Scientist: A helical histidine sits in the site this nanobody faces on the putative Se/S carrier protein-like domain-containing protein from Lactobacillaceae.

The target sequence is: MAQTFGLMTFKTTHEAISIKELLKQYPDYTSSIISTPGSISAGCGMSVRFNYQKKAEILDLLTKKGLQYQAIYKGNRVGVKSTYQIDQ

The starting nanobody is: EVQLVESGGGLVQPGGSLTLSCAASGFTFDPLLMAWYRQAPGKKRELVAGILLDGETIYMDSVKGRFTISRDNAKNSVYLQMNSLRAEDTAVYYCAAIFLDGDGGEYWGQGTLVTVSS

Predicted complex (target, then binder):
């Protein structure tokens, strides 16, 4: 079955880890760190996967905390394969 | 000052194994993340594996099941066990440490070369 998720990329690993540690406090965001997929050639190589339905809340939280990210992708997982489309 | 020193690189045949080590020093707080990145000539640096202070691990898809990252906080060291090596694993491997406390920062070693060739 297809599963939709969010993927956030970052210019630096420090940014990625800072945001992951913040989002860890919110279990409903279902955040996790993954290696940036090879099909995405941008960023520091570390990405944060998150609950796409919580995107607006997550972005609001990042703005309030002054935290930066590079880009957001909408990911779709079917079995063992994932595809990504830039989401802005 | 924070220092990271990689070791264990070398020439190995396809299907072989290597263990990379990274000794870290010069900090008062344990880094939140220790990681291995690699860069092949003409390619962008990519995250190979990472291990967080709480033990959570991250692997790029192409190395899952073949590489294992581990961390020994008592020795301030991180290790990458690389099994079933392939030609595409040829790269310079860099150890990295990421801190959130104090100034917060990323620190990198000088790299160790791994060559997988017949």
């Amino acid at each position: 079955m297809a599963q939709t998720f969010g993927l956030m990329t970052f210019k630096t690993t420090h940014e990625a880890i800072s945001i992951k540690e913040l989002l860890k406090q919110y279990p409903d965001y279902t955040s996790s760190i993954i290696s940036t997929p090879g099909s995405i050639s941008a960023g520091c190589g570390m990405s944060v996967r998150f609950n796409y339905q919580k995107k607006a809340e997550i972005l609001d939280l990042l703005t309030k905390k002054g935290l930066q990210y590079q880009a957001i992708y909408k990911g779709n997982r079917v079995g063992v394969k994932s595809t990504y489309q830039i989401d802005q | 000052e924070v220092q990271l020193v990689e070791s264990g690189g070398g020439l190995v045949q396809p299907g072989g194994s290597l263990t990379l080590s990274c000794a870290a020093s010069g900090f008062t707080f344990d880094p939140l993340l220790m990681a291995w990145y690699r860069q092949a000539p003409g390619k962008k640096r990519e995250l190979v594996a990472g291990i967080l202070l709480d033990g959570e691990t991250i692997y790029m898809d192409s190395v899952k099941g073949r590489f294992t990252i581990s961390r020994d906080n008592a020795k301030n060291s991180v290790y990458l066990q690389m099994n079933s090596l392939r030609a595409e694993d040829t790269a310079v491997y860099y150890c990295a440490a990421i801190f959130l406390d104090g100034d917060g920062g990323e620190y990198w070693g000088q790299g160790t070369l791994v060559t997988v060739s017949s």

How do they meet?

Colleague: Every structure and binding outcome here is predicted, and none is measured. In sequential rather than antibody numbering, binder CDR3 covers that histidine, target H14, and its neighbours T13 and I17. CDR1 also reaches this helix, while CDR2 and the framework meet the target strand from I33 to S35.

Scientist: Is L to W at position 100 with G to L at position 105, both in CDR3, a downgrade from the start?

Colleague: Yes, a predicted downgrade, so the start remains the incumbent. Binder L100 lies against target H14, I17, S18 and E21, while G105 grazes that histidine. The variant has no reliable placement. Crowding is plausible, but either mutation could be responsible.

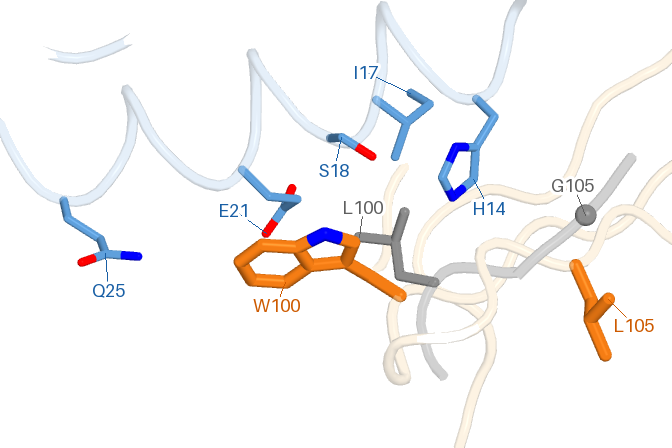
L to W at position 100 and G to L at position 105, old side chains gray and new orange, with target H14, I17, S18 and E21 in blue. Here and below, any dashes link polar atoms that lie close in one sampled model; a bond that most other predictions lack is treated as absent in the text.

Scientist: Is Y to H at position 59 in CDR2, with L to P at position 100, predicted to bind more strongly?

Colleague: No, it appears comparable. Either residue at 59 only brushes target S35. Proline loses leucine's helix contacts, though new packing elsewhere on target K24, S35 and M46 may compensate.

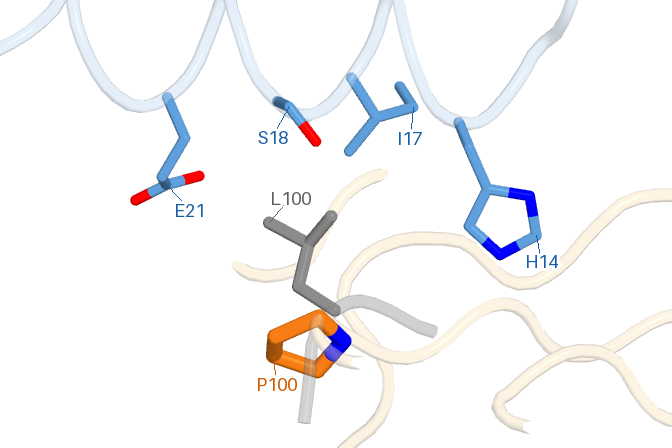
L to P at position 100, with target H14, I17, S18 and E21.

Scientist: Does D to Q at position 54 in CDR2, with E to L at position 106 in CDR3, improve binding?

Colleague: No, a regression is predicted, with no dependable pose. Binder D54 forms a salt bridge with target K24, and binder E106 hydrogen-bonds to the backbone of target T13 and H14. Glutamine lacks the charge and leucine's side chain cannot hydrogen-bond, so either loss could matter.

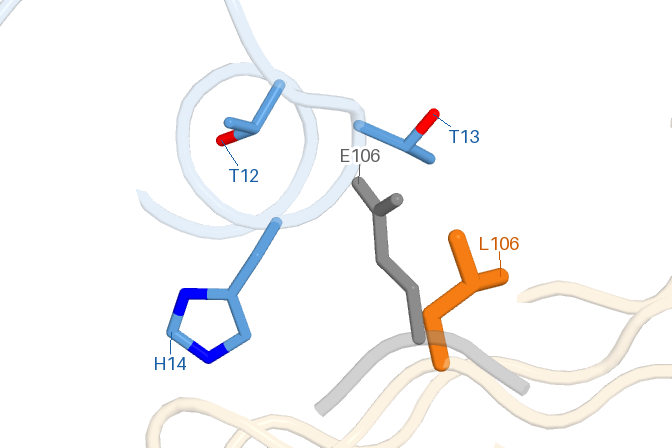
E to L at position 106, with target T12, T13 and H14.

Scientist: Can I to M at position 58, in CDR2, be regarded as beneficial?

Colleague: No, it is predicted to be inconsequential. Methionine keeps isoleucine's packing on target I33 and I34 and also reaches M46. Framework hydrogen bonds to target S35 and S41 disappear, perhaps cancelling the gain.

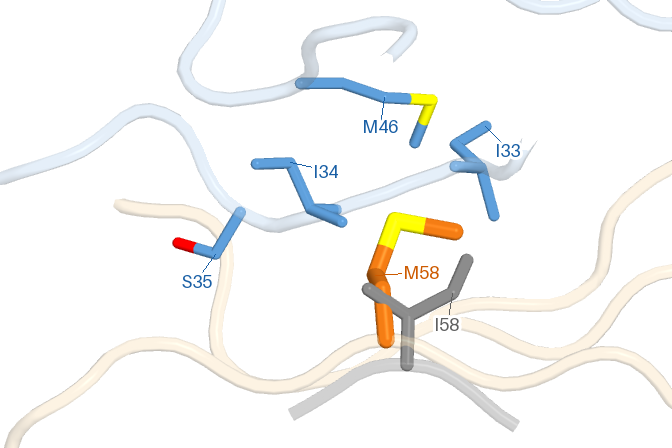
I to M at position 58, with target I33, I34, S35 and M46.

Scientist: Is L to A at position 33 in CDR1, with Y to V at position 59, a downgrade?

Colleague: No, it is modelled as a lateral move. Alanine retains target I17 but loses M46, and position 59 still skims target S35. New CDR2 contacts with target I33 may offset the losses, which include framework hydrogen bonds.

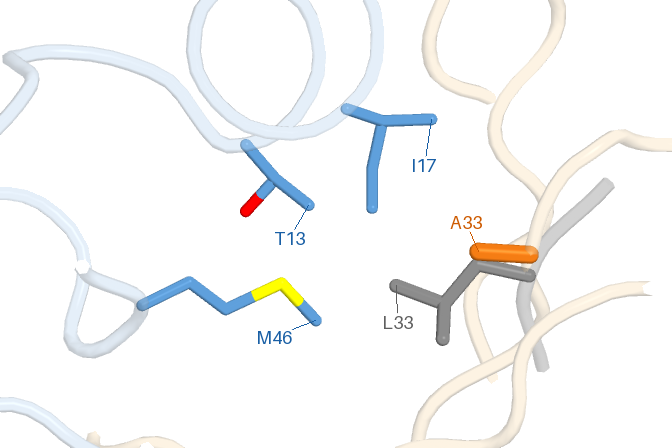
L to A at position 33, with target T13, I17 and M46.

Scientist: Is E to Y at position 106 alone expected to bind more strongly?

Colleague: No, the prediction is weaker binding, and the placement becomes uncertain. Glutamate's carboxylate suits the backbone amides of target T13 and H14, where the helix begins. A bulky, neutral tyrosine probably cannot cap that helix end as well.

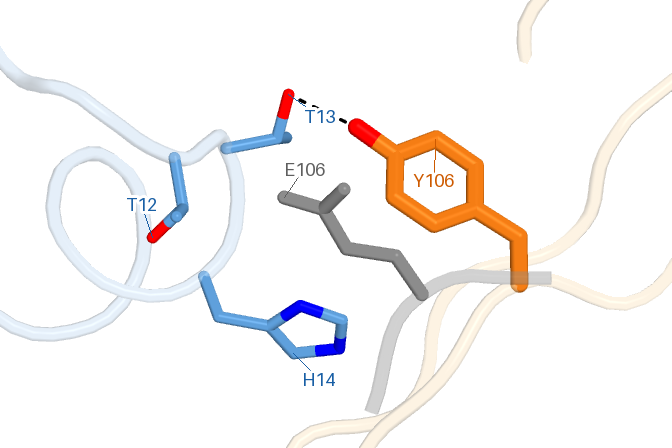
E to Y at position 106, with target T12, T13 and H14.

Scientist: Does L to Y at position 100 with G to V at position 104, both in CDR3, represent an improvement?

Colleague: No, a computed regression. A ring replaces the leucine against the target helix, and valine replaces a flexible glycine at the edge of target H14. With no trustworthy pose, the cause stays open.

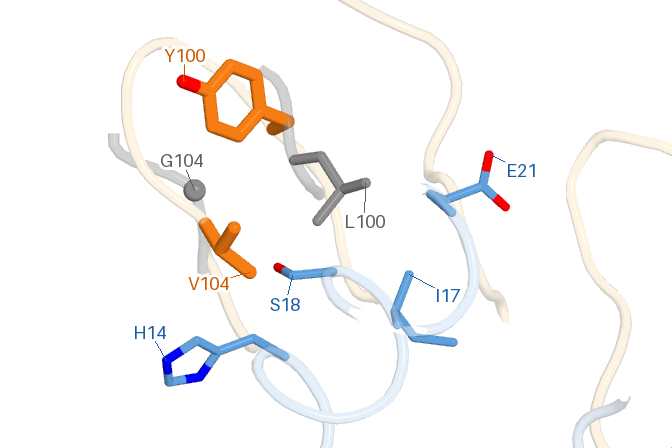
L to Y at position 100 and G to V at position 104, with target H14, I17, S18 and E21.

Scientist: Is L to S at position 100 with E to Y at position 106 beneficial?

Colleague: No, it is predicted to be severely detrimental, with no settled pose. It falls further than Y106 alone, suggesting that small, polar serine on the target helix adds a cost to losing glutamate's hydrogen bonds.

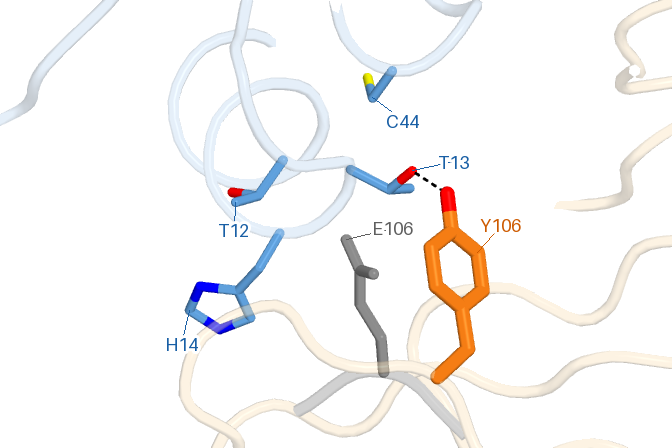
E to Y at position 106, with target T12, T13, H14 and C44.

Scientist: Should F to K at position 99, in CDR3, count as a downgrade?

Colleague: No, essentially a lateral move in the predictions. Binder F99 bonds to target H14 through its backbone, whereas lysine hardly reaches it. Some framework contacts also go, yet the ring seems dispensable.

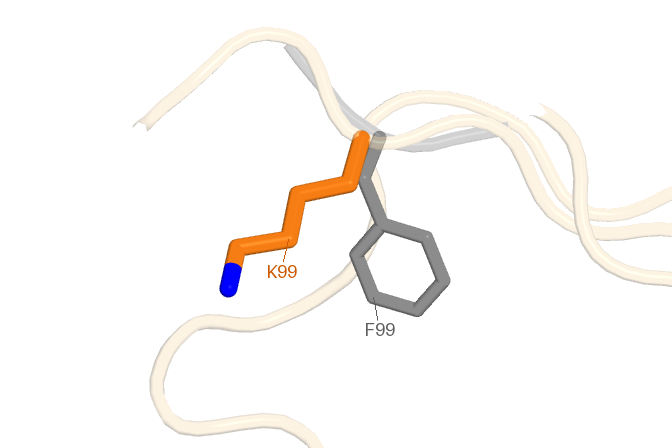
F to K at position 99, with no target residue close enough to draw.

Scientist: Is L to I at position 52 in CDR2, with L to I at position 100, predicted to bind more strongly?

Colleague: No, it appears comparable. Position 52 goes from grazing target I17 to resting against it. Binder I100 loses target H14 but keeps I17, S18 and E21. Both mutations preserve size and hydrophobicity, which may explain the tolerance.

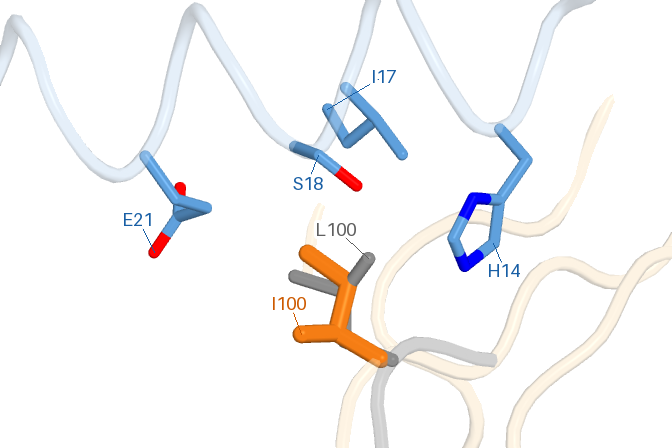
L to I at position 100, with target H14, I17, S18 and E21.

Scientist: Does I to V at position 98, in CDR3, improve binding?

Colleague: Yes, a predicted improvement, and this design becomes the incumbent. Both residues sit against target T13, H14 and I17, so the contacts do not explain the gain. Valine, one carbon smaller, may fit more comfortably.

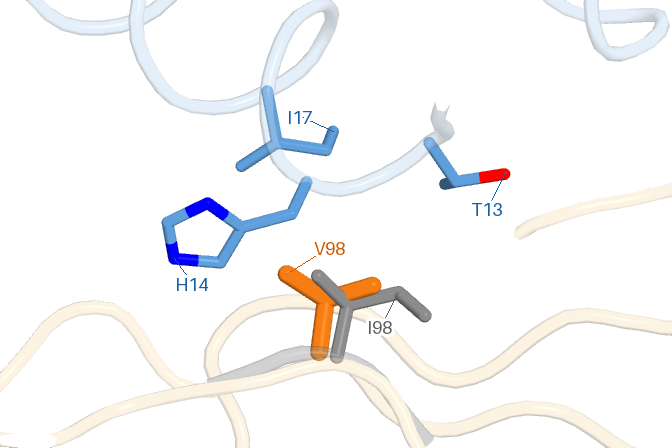
I to V at position 98, with target T13, H14 and I17.

Scientist: With V98 carried forward, is L to T at position 52 beneficial?

Colleague: No, it is computed to be detrimental. Leucine's light touch on target I17 disappears, and contacts along the target strand shift. Since isoleucine is tolerated in a paired design, this position may prefer a hydrophobic side chain.

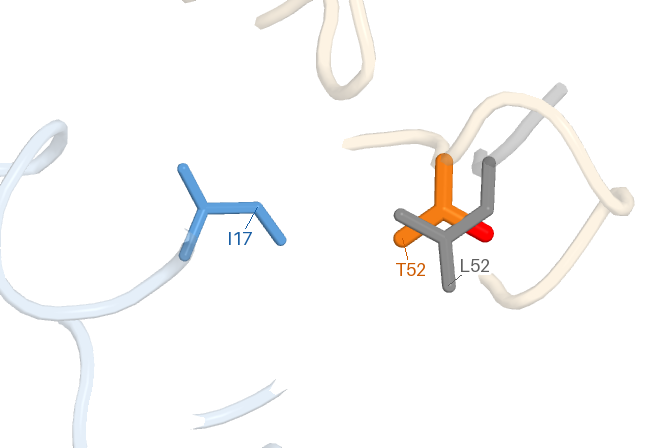
L to T at position 52, with target I17.

Scientist: Is L to F at position 33 with V to I at position 98 a downgrade from the incumbent?

Colleague: Yes, a predicted downgrade. Phenylalanine adds target T13 and M46 to leucine's contact with I17, but binder I98 loses valine's packing and merely brushes target H14. The ring might displace CDR3, though undoing V98 could itself explain the decline.

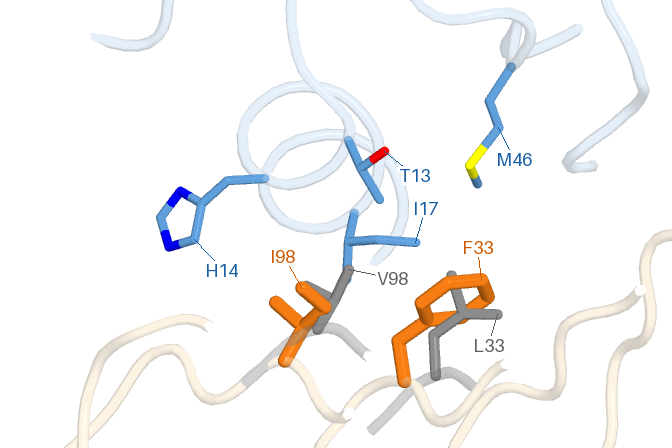
L to F at position 33 and V to I at position 98, with target T13, H14, I17 and M46.

Scientist: Is L to K at position 100 expected to bind more strongly?

Colleague: No, weaker binding is expected. Lysine keeps none of leucine's helix contacts and makes no steady salt bridge to target E21. Proline also loses those contacts in a design that holds level, so the trouble may be placing a charge near hydrophobic target I17.

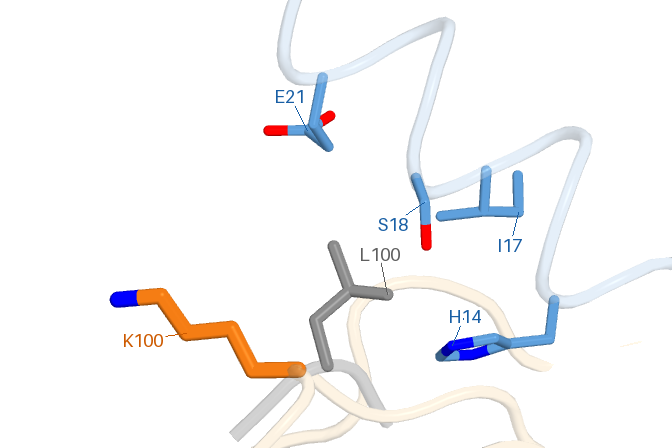
L to K at position 100, with target H14, I17, S18 and E21.

Scientist: Does I to V at position 58 with F to Y at position 99 represent an improvement?

Colleague: Yes, a modelled improvement, and both join V98 in the incumbent. Valine meets target I33 and I34, where the previous incumbent's isoleucine meets only I33. Tyrosine keeps the backbone bond to target H14, and binder E56 gains a salt bridge to target K20. Neither mutation can take sole credit.

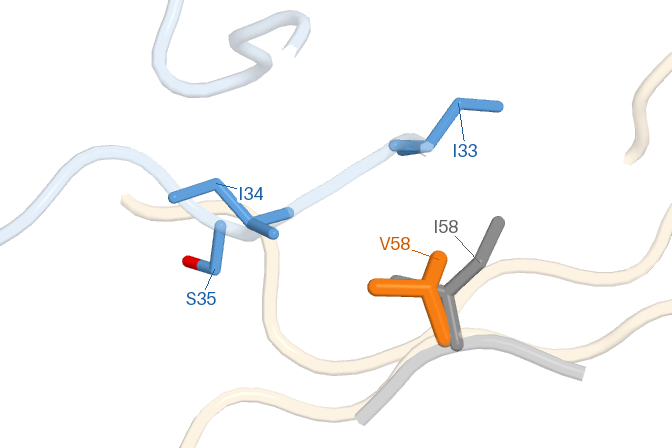
I to V at position 58, with target I33, I34 and S35.

Scientist: Can G to Q at position 104 with E to R at position 106 be called beneficial?

Colleague: No, it is predicted to be highly detrimental. Glutamine loses glycine's faint contact with target H14. Arginine bonds to target T13 but gives up glutamate's backbone bonds, and positive charge probably suits the start of a helix poorly.

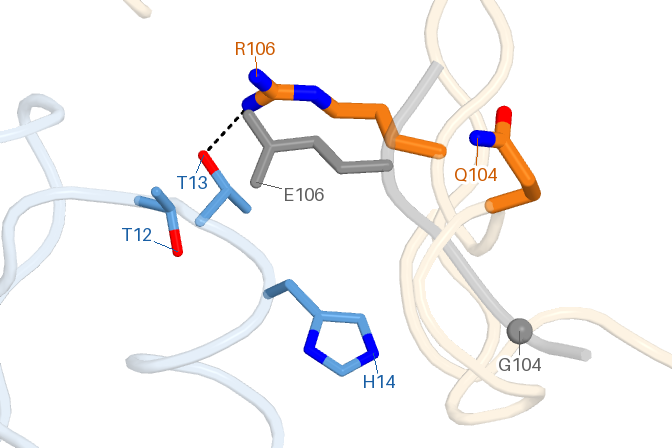
G to Q at position 104 and E to R at position 106, with target T12, T13 and H14.

Scientist: Is E to Y at position 56 with V to P at position 58, both in CDR2, a downgrade?

Colleague: No, a predicted upgrade, and both enter the incumbent. Tyrosine trades the salt bridge with target K20 for packing against target I33 and a hydrogen bond to its backbone. Proline keeps target I33 but loses I34, while the framework gains contacts with target S35, T36 and G38. Together they may seat the binder better along the strand.

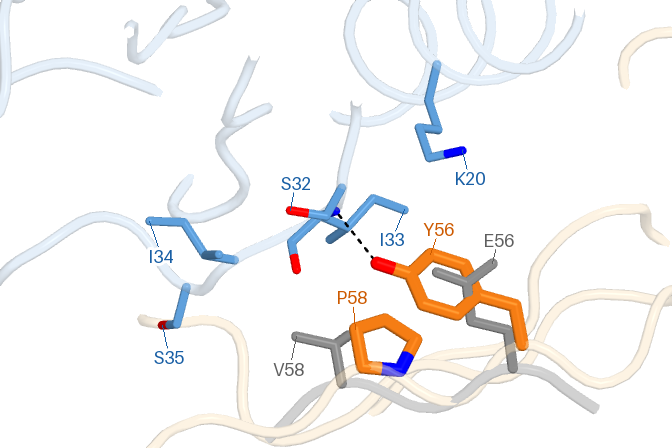
E to Y at position 56 and V to P at position 58, with target K20, I33, I34 and S35.

Scientist: Is P to I at position 58 with V to I at position 98 predicted to bind more strongly?

Colleague: No, it is predicted to bind far more weakly, with no reliable pose. Binder P58 rests on target I33, and binder V98 on the target helix. Enlarging both may spoil the fit, consistent with valine's advantage at 98, but their shares are unknown.

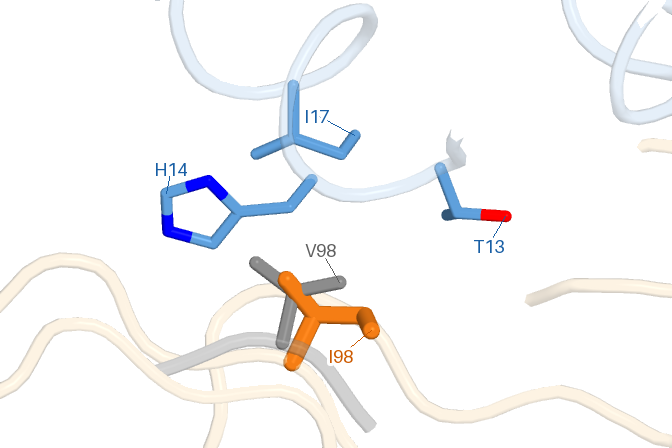
V to I at position 98, with target T13, H14 and I17.

Scientist: Does Y to W at position 56 with L to D at position 100 improve binding?

Colleague: No, a large predicted regression, and the placement is uncertain. Tryptophan lacks the hydroxyl that probably bonds to the backbone of target I33. Aspartate replaces leucine's packing with a negative charge near target E21. Either could hurt.

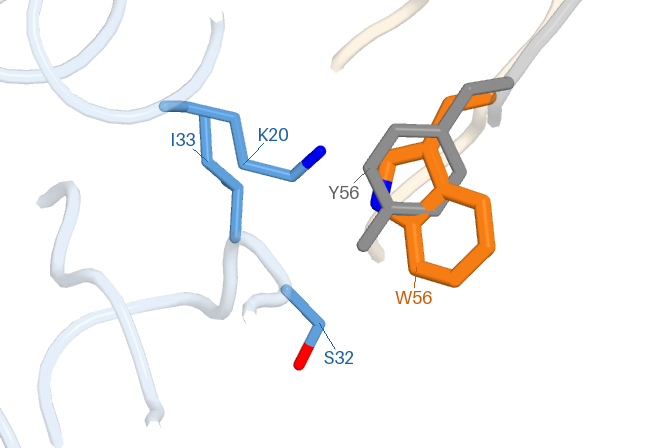
Y to W at position 56, with target K20, S32 and I33.

Scientist: Which design ranks highest overall?

Colleague: The one carrying Y56, P58, V98 and Y99, which is predicted to bind far better than the start, with a confidently modelled interface.

Its sequence is: EVQLVESGGGLVQPGGSLTLSCAASGFTFDPLLMAWYRQAPGKKRELVAGILLDGYTPYMDSVKGRFTISRDNAKNSVYLQMNSLRAEDTAVYYCAAVYLDGDGGEYWGQGTLVTVSS

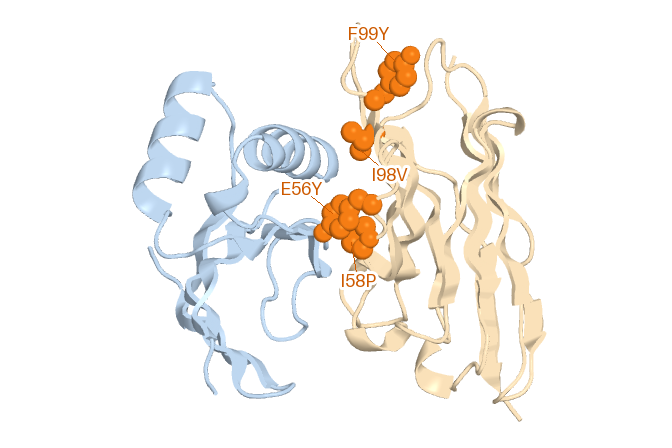
The whole final complex, target pale blue and binder pale orange, with side chains that differ from the start as orange spheres.

Scientist: What does this target want from a binder?

Colleague: At the target helix, the predictions favor binder E106 to accept backbone hydrogen bonds, compact V98, and a medium aliphatic residue at 100, although proline is tolerated in one pairing. Binder L32 and L33 add hydrophobic cover over target I17.

Along the target strand, they favor binder Y56 and P58 together, supported by framework L47 and M60. Binder D54 pairs with target K24, and framework Y37, K44 and R45 supply hydrogen bonds. Binder positions 59 and 99 appear more permissive.

The predictions argue against threonine at 52, isoleucine at 98, lysine at 100 and replacing E106. Aromatic residues, serine and aspartate at 100 also look unfavorable, though that evidence comes only from paired mutations.